# Side-chain changes in a nanobody designed against a CI repressor

The target was a CI repressor from Acetobacteraceae, possibly just one domain of it: MTPRELISRVGGPTVLARALRLRHSTPILWKEIPPKHCPTIEAAFGIPREQLRPDLYRQTLPARSKRKEPANA

The starting binder was a nanobody (VHH): QVQLVESGGGLVQAGGSLRLSCAASGFTVSDNNMGWYRQAPGKQRELVAAILSSGLLLYADFVKGRFTISRGNAKNTVYLQMNSLSVEDTAVYYCATPMRRAPGSPYEQYWGQGTQVTVSS

Backbone model:
Amino acid sequence: MTPRELISRVGGPTVLARALRLRHSTPILWKEIPPKHCPTIEAAFGIPREQLRPDLYRQTLPARSKRKEPANA
Amino acid sequence: QVQLVESGGGLVQAGGSLRLSCAASGFTVSDNNMGWYRQAPGKQRELVAAILSSGLLLYADFVKGRFTISRGNAKNTVYLQMNSLSVEDTAVYYCATPMRRAPGSPYEQYWGQGTQVTVSS
Repeated sequence: MTPRELISRVGGPTVLARALRLRHSTPILWKEIPPKHCPTIEAAFGIPREQLRPDLYRQTLPARSKRKEPANA
Repeated sequence: QVQLVESGGGLVQAGGSLRLSCAASGFTVSDNNMGWYRQAPGKQRELVAAILSSGLLLYADFVKGRFTISRGNAKNTVYLQMNSLSVEDTAVYYCATPMRRAPGSPYEQYWGQGTQVTVSS
């Protein structure tokens, strides 16, 4: 997900900056979503960090208690 | 089990007001980040307002002071007061909370069923 896509999804750069306690111009200038902000964005807006930065995060397990899906790596 | 039930939608004339309610069960609203989202036909679902567990209030830019999010902890309910409604506010409104199913698992948005808001001119 690009910073512009995130900004559009959360209703503007000011909304995003306020949630992260940043200046409103800071998210506009991002080339990519900073990894340090992904946990806060995920908790505030429900966007998984794996969608925010798929190059850094991998969804490995949907649930750990069952094993009925293939345990393929 | 996490459950969210929205109510308070309906038909209203432009300039009018509605108050939406989101009754929550299976968790405590004040311990969680809570949000209102909307989706108009052919558009992506978008944030309207959020109240974080810290008490921080977030409003989308298009809200422009017309809407107020709040929570009633005694009723475990989140509210959206919508004033000065216009036709552009016509959408299905959803309550949502990001939660993990288990420690270390990804956050998932838990959604209510939605309530229709229709603004006529």

Residues are numbered sequentially along each chain, not by an antibody scheme. All structures and binding outcomes here were computed predictions, and none was measured experimentally.

The site spanned several target helices and their adjoining loops. Target Val10, Val15, Ala19 and Phe45 formed a hydrophobic patch bordered by Arg18. The target stretch from Glu42 to Arg49 offered both charged side chains and accessible backbone. In the starting model, the nanobody's CDR2 and nearby framework covered the patch, while CDR1 and CDR3 met the stretch. Each variant was built on the working design, meaning the best one up to that point.

## 1. Arg101 to Lys

Binder Arg101, in CDR3, had no consistent contact with the target. Changing it to lysine was predicted to be neutral, and the starting sequence remained the working design. Lysine found no steady partner either, so the swap probably just preserved a charge outside the interface.

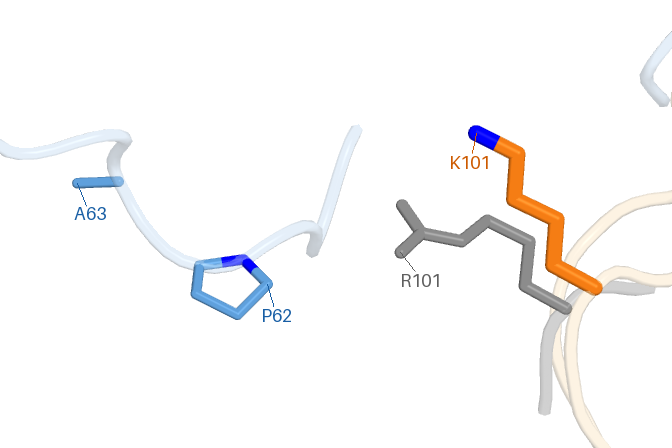
Binder Arg101 to Lys, with the old side chain in gray, the new one in orange, and target Pro62 and Ala63 in blue. In every panel, a dashed line is a polar contact in that particular model; only those that persist from model to model count as bonds in the text.

## 2. Leu57 to Phe

Binder Leu57, in CDR2, only grazed target Arg18. With phenylalanine there, computed binding stayed about level, and the change was not kept. The variant could not be placed reliably on the target, so any contacts made by the ring were unknown.

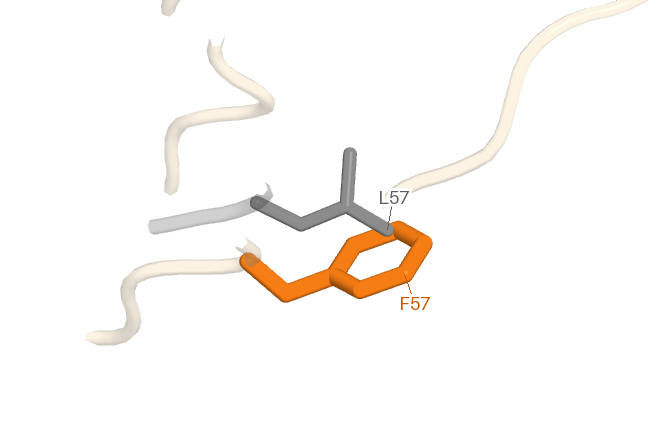
Binder Leu57 to Phe, with no target residue near enough to draw.

## 3. Leu57 to Ile

The same leucine, at the fringe of target Arg18, became its beta-branched isomer. The calculation had no real preference, so leucine stayed. The modelled complex was uncertain, but the result suggested that side-chain shape mattered little here.

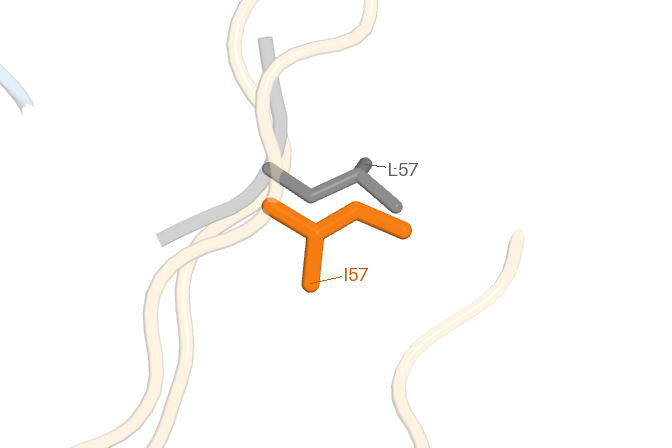
Binder Leu57 to Ile, with no target residue in drawing range.

## 4. Leu58 to Glu

Binder Leu58, in CDR2, rested against target Val15, Arg18, Ala19 and Phe45. Glutamate in its place was predicted to be deleterious and was dropped. No dependable binding geometry emerged. Burying a carboxylate in a mostly hydrophobic patch probably cost more than any pairing with target Arg18 could repay.

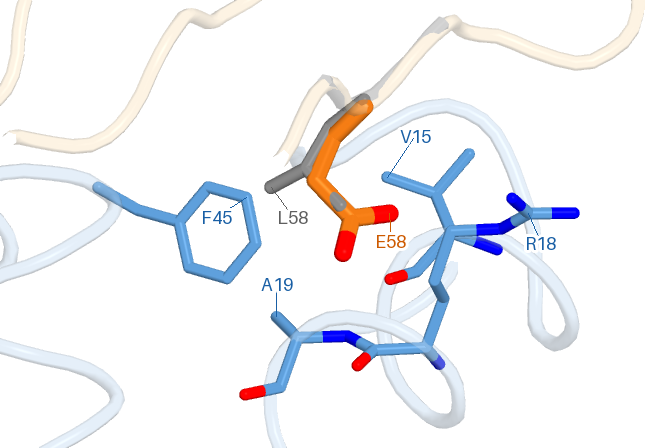
Binder Leu58 to Glu, overlaid on the earlier complex beside target Val15, Arg18, Ala19 and Phe45.

## 5. Pro106 to Thr

Binder Pro106, in CDR3, made glancing contact with target Glu42. Threonine left computed binding essentially unchanged and was not adopted. Its contacts could not be assigned with confidence, though the loop apparently did not depend on proline's rigidity.

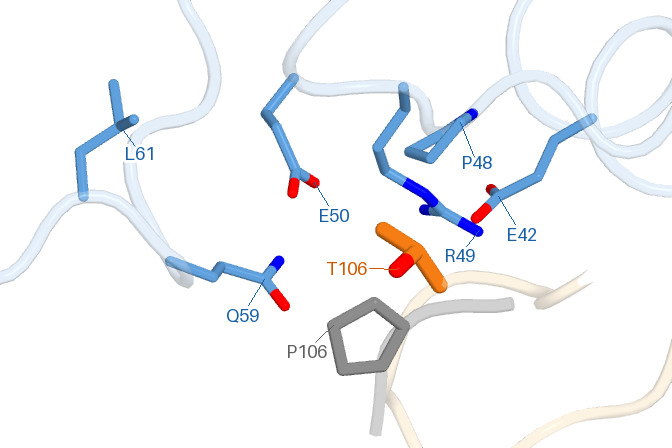
Binder Pro106 to Thr, near target Glu42, Pro48, Arg49 and Glu50.

## 6. Leu58 to Val and Arg101 to Leu

This variant shortened binder Leu58, which lay on target Val15, Arg18, Ala19 and Phe45, and put leucine at binder Arg101, which had no steady partner. The pair was disfavored by the calculation and discarded. There was no trustworthy model to inspect. Valine may have covered the patch less well, but the effects of the two changes could not be separated.

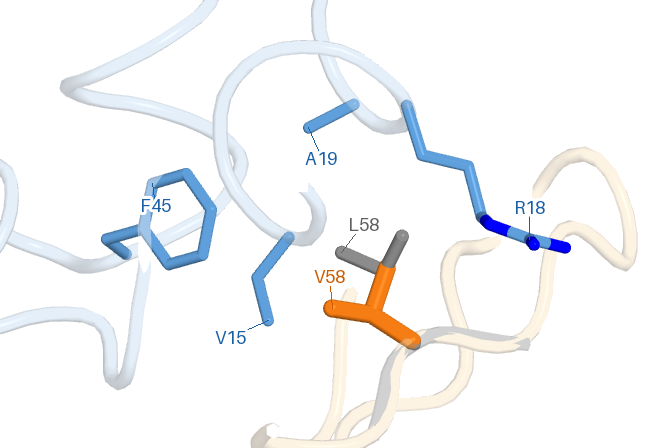
Binder Leu58 to Val, overlaid on the earlier complex beside target Val15, Arg18, Ala19 and Phe45.

## 7. Leu57 to Asp

Aspartate brought a negative charge to binder position 57, where leucine had brushed target Arg18. It was predicted to be neutral, and leucine was retained. The structure was too uncertain to show whether a salt bridge formed. Aromatic, branched and acidic replacements had now all fared alike, as expected of a peripheral side chain.

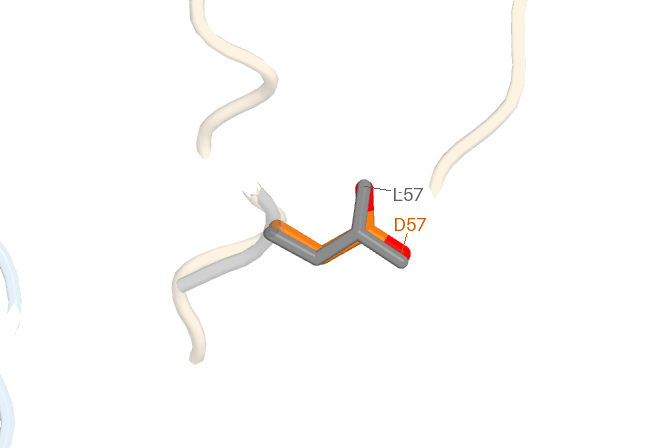
Binder Leu57 to Asp, with no target residue close enough to show.

## 8. Pro106 to Arg

Binder Pro106, which just reached target Glu42, was replaced with arginine. Computed binding went up, and this became the working design. The new side chain formed a salt bridge with target Glu50. Since threonine had made no difference, the gain likely came from arginine's reach and positive charge more than from removing proline.

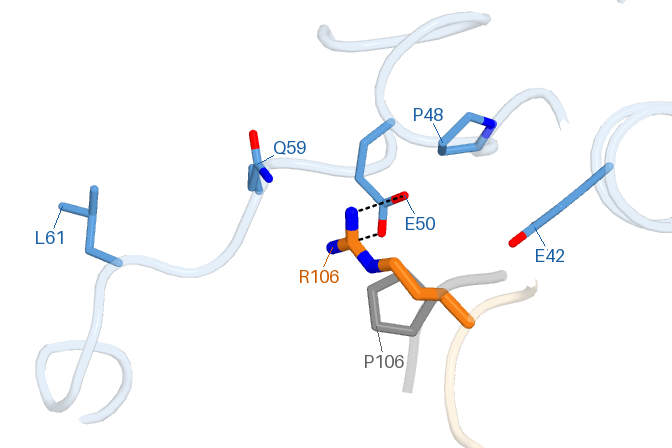
Binder Pro106 to Arg, near target Glu42, Pro48 and Glu50.

## 9. Leu58 to Gly

Glycine removed the side chain with which binder Leu58 contacted target Val15, Arg18, Ala19 and Phe45. Computed binding fell sharply, and the change was not carried forward. The binder had no well-defined placement, plausibly because hydrophobic contact was lost with nothing to replace it.

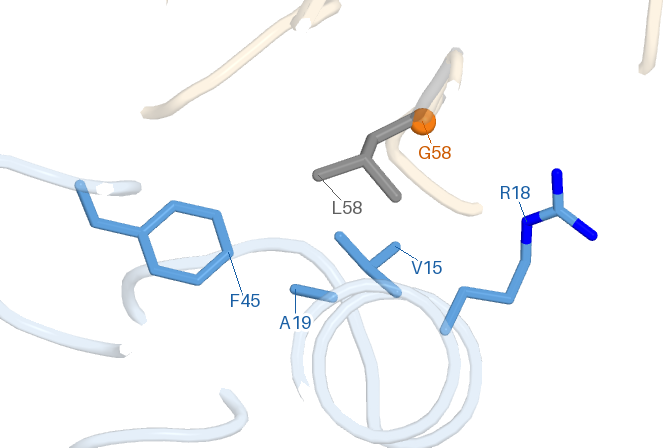
Binder Leu58 to Gly, overlaid on the earlier complex beside target Val15, Arg18, Ala19 and Phe45.

## 10. Leu58 to Gly and Tyr59 to Ile

Binder Leu58, on the hydrophobic patch, again became glycine, while its CDR2 neighbor Tyr59, which skimmed target Val15, became isoleucine. The calculation strongly favored the pair, and both entered the working design.

The nanobody shifted on the target. Gly58 only lightly touched target Val10 and Val15, and Ile59 did the same at target Arg9, Val10 and Gly11. The firmer new contacts were elsewhere: binder Leu47 moved from target Val10 to Arg9, binder Ala50 met target Phe45, and binder Leu52 met target Ala19. In exchange, binder Leu57 lost a backbone hydrogen bond to target Arg18, and binder Ala60 left target Gly11.

Glycine alone had been strongly disfavored, so the change at 59 made the difference in that background. Shrinking both residues may have let the surrounding surface settle onto the patch. Ile59 was never tried alongside Leu58.

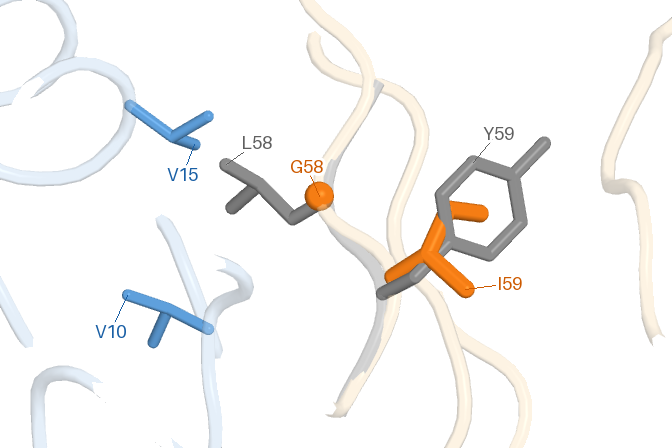
Binder Leu58 to Gly and Tyr59 to Ile near target Val10 and Val15, with the old binder overlaid on the new complex.

## 11. Ala50 to Met and Arg106 to Asn

Binder Ala50, in CDR2, sat against target Phe45, while binder Arg106 now formed salt bridges with target Glu42 and Glu50 and lay along the like-charged target Arg49. Changing them to methionine and asparagine was predicted to be highly deleterious, so neither was kept. No reliable arrangement was found. Methionine may have crowded the ring, and asparagine cannot form salt bridges, so either could have been responsible.

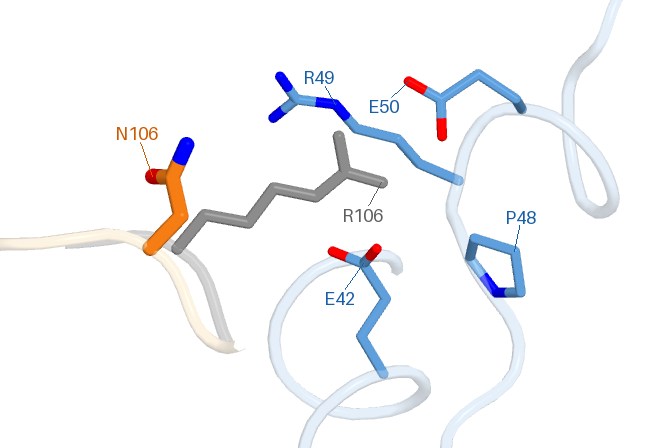
Binder Arg106 to Asn, overlaid on the earlier complex beside target Glu42, Pro48, Arg49 and Glu50.

## 12. Asn33 to Asp and Leu52 to Ile

Binder Asn33, in CDR1, hydrogen-bonded to the backbone of target Ala43 and touched Ala44, and binder Leu52, in CDR2, contacted target Ala19 and Ala44. With aspartate and isoleucine in their places, computed binding dropped steeply, and the variant was set aside. Its geometry was unresolved. Aspartate lacks the amide that can donate to a backbone carbonyl, and isoleucine's branch might have fitted the alanines poorly, but neither was tested alone.

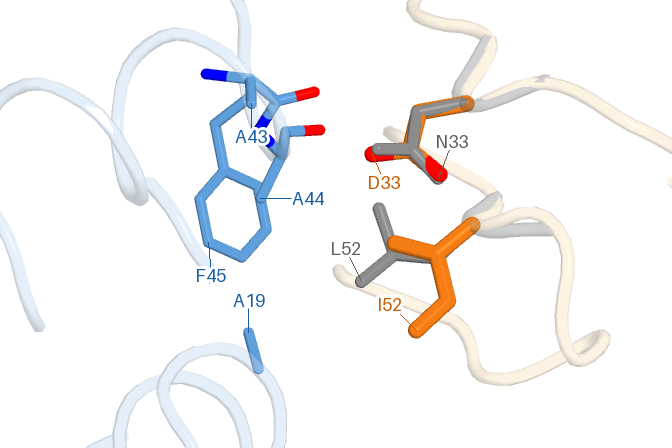
Binder Asn33 to Asp and Leu52 to Ile, overlaid on the earlier complex beside target Ala19, Ala43, Ala44 and Phe45.

## 13. Gln109 to Asn

Binder Gln109, in CDR3, lay against target Gly46 and hydrogen-bonded to its backbone. Shortening it to asparagine was predicted to be beneficial, and the change joined the working design. Asn109 kept the same interactions, while binder Pro98 gained contact with target Gly46 and binder Tyr107 with target Glu42. The shorter amide probably let CDR3 sit closer.

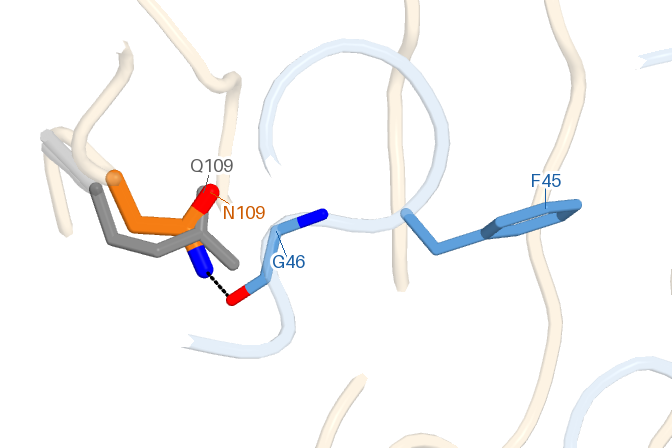
Binder Gln109 to Asn, near target Phe45 and Gly46.

## 14. Gly58 to Tyr

Binder Gly58, in faint contact with target Val10 and Val15, became tyrosine. This was heavily disfavored by the calculation, and glycine stayed. The model gave no credible placement. After the shift, there was probably too little room here for a large ring.

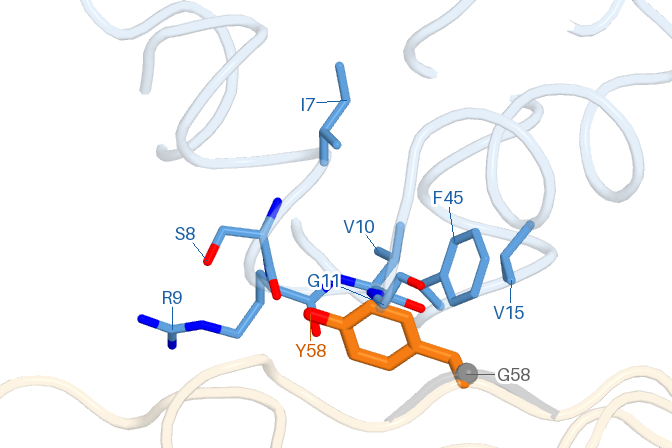
Binder Gly58 to Tyr, overlaid on the earlier complex beside target residues including Val10, Gly11, Val15 and Phe45.

## 15. Asn33 to Phe and Arg106 to Tyr

Aromatic residues replaced binder Asn33, which bonded to the backbone of target Ala43, and binder Arg106, which paired with target Glu42 and Glu50. Computed binding went down by a wide margin, and the working design stood. The new contacts could not be determined. Both changes removed chemistry needed for those polar interactions, but this variant could not apportion the loss.

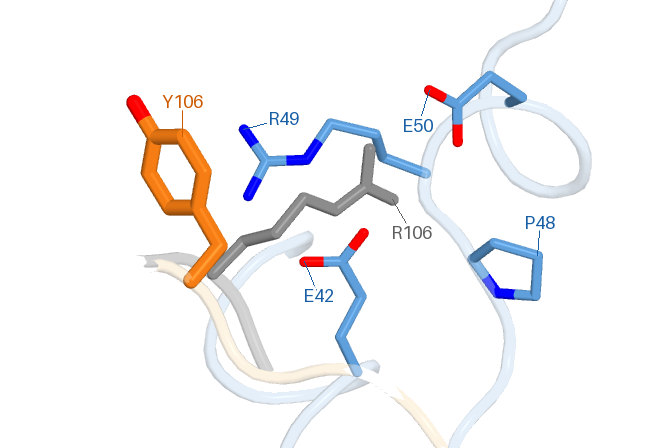
Binder Arg106 to Tyr, overlaid on the earlier complex beside target Glu42, Pro48, Arg49 and Glu50.

## 16. Ile59 to Tyr

Binder Ile59, loosely touching target Ser8 through Gly11, was returned to tyrosine. The reversal was predicted to be strongly deleterious and was rejected. Tyrosine found no steady contact, and the nanobody shifted again. Binder Ala60 came off target Arg9, and binder Lys64 lost its hydrogen bond to the backbone of target Gly11. In agreement with variants 9 and 10, isoleucine seemed to matter by permitting an orientation in which other residues engaged.

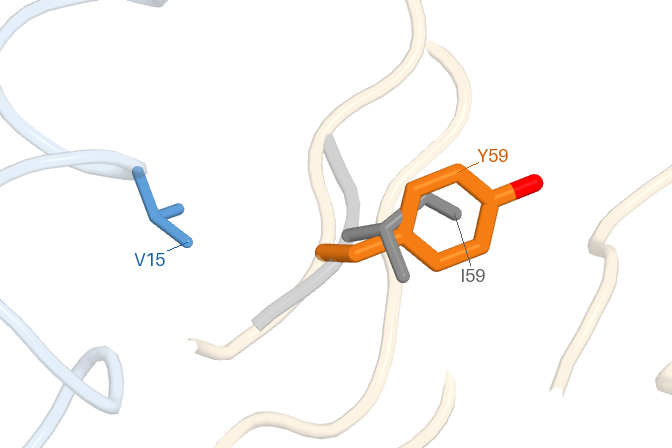
Binder Ile59 to Tyr near target Val15, with the old binder overlaid on the new complex.

## 17. Arg106 to Tyr

Binder Arg106, bridging target Glu42 and Glu50 beside Arg49, became tyrosine with no accompanying change. A large fall in computed binding followed, so arginine was kept. Tyrosine merely grazed target Arg49, the salt bridges were gone, and binder Tyr107 lost contact with target Glu42. Bulk apparently could not substitute for positive charge, and this change alone could have accounted for variant 15.

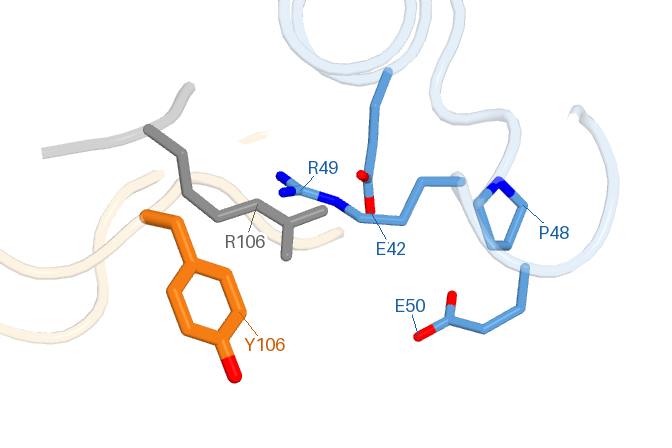
Binder Arg106 to Tyr, near target Glu42, Pro48, Arg49 and Glu50.

## 18. Pro98 to Tyr

Binder Pro98, in CDR3, nestled against target Ala43 and Gly46. The calculation strongly disfavored tyrosine there, and proline remained. No convincing complex was obtained. A large ring may not have fitted so near the target backbone, or the loop may have needed proline to hold its shape.

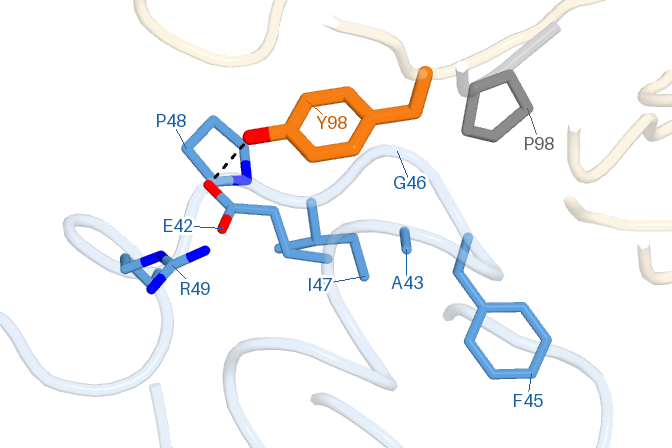
Binder Pro98 to Tyr, overlaid on the earlier complex beside target residues including Glu42, Ala43, Phe45 and Gly46.

## The final design and what the target favors

The best design overall was variant 13: QVQLVESGGGLVQAGGSLRLSCAASGFTVSDNNMGWYRQAPGKQRELVAAILSSGLLGIADFVKGRFTISRGNAKNTVYLQMNSLSVEDTAVYYCATPMRRAPGSRYENYWGQGTQVTVSS

It carried Leu58 to Gly, Tyr59 to Ile, Pro106 to Arg and Gln109 to Asn. Its predicted binding was far better than the starting nanobody's, and its interface was modelled with confidence.

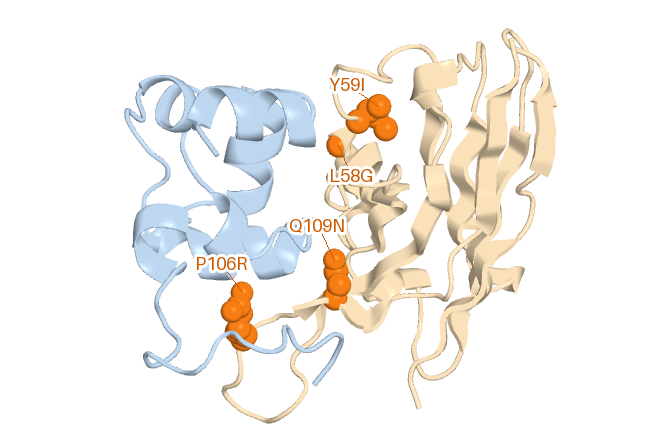
The whole final complex, with the target in pale blue, the binder in pale orange and the side chains that differ from the start as orange spheres.

At the target's hydrophobic patch, the predictions favored aliphatic cover: binder Leu47 and Ala50 on target Phe45, and binder Leu52 and Leu56 around target Ala19. That fit came with Gly58 and Ile59 together, although they touched little themselves. The framework extended it, with binder Glu46, Leu47 and Ala60 against target Arg9, and binder Asp61 and Lys64 hydrogen-bonded to target Ser8 and Gly11, respectively.

Along the target backbone at Ala43, Phase45 and Gly46, the model placed neutral hydrogen-bonding groups from binder Asn33, Tyr37 and Asn109, with the compact Pro98 alongside. Target Glu42 and Glu50 were best served by a long, positive side chain, arginine, at binder position 106.

The predictions argued against tyrosine at binder positions 58, 59, 98 or 106 in this arrangement, and against making Leu58 acidic or removing its side chain while Tyr59 remained. Changes at binder positions 33, 50 and 52 were disfavored only as parts of pairs, so the warning there is less certain. The single changes at binder positions 57 and 101 offered no predicted gain.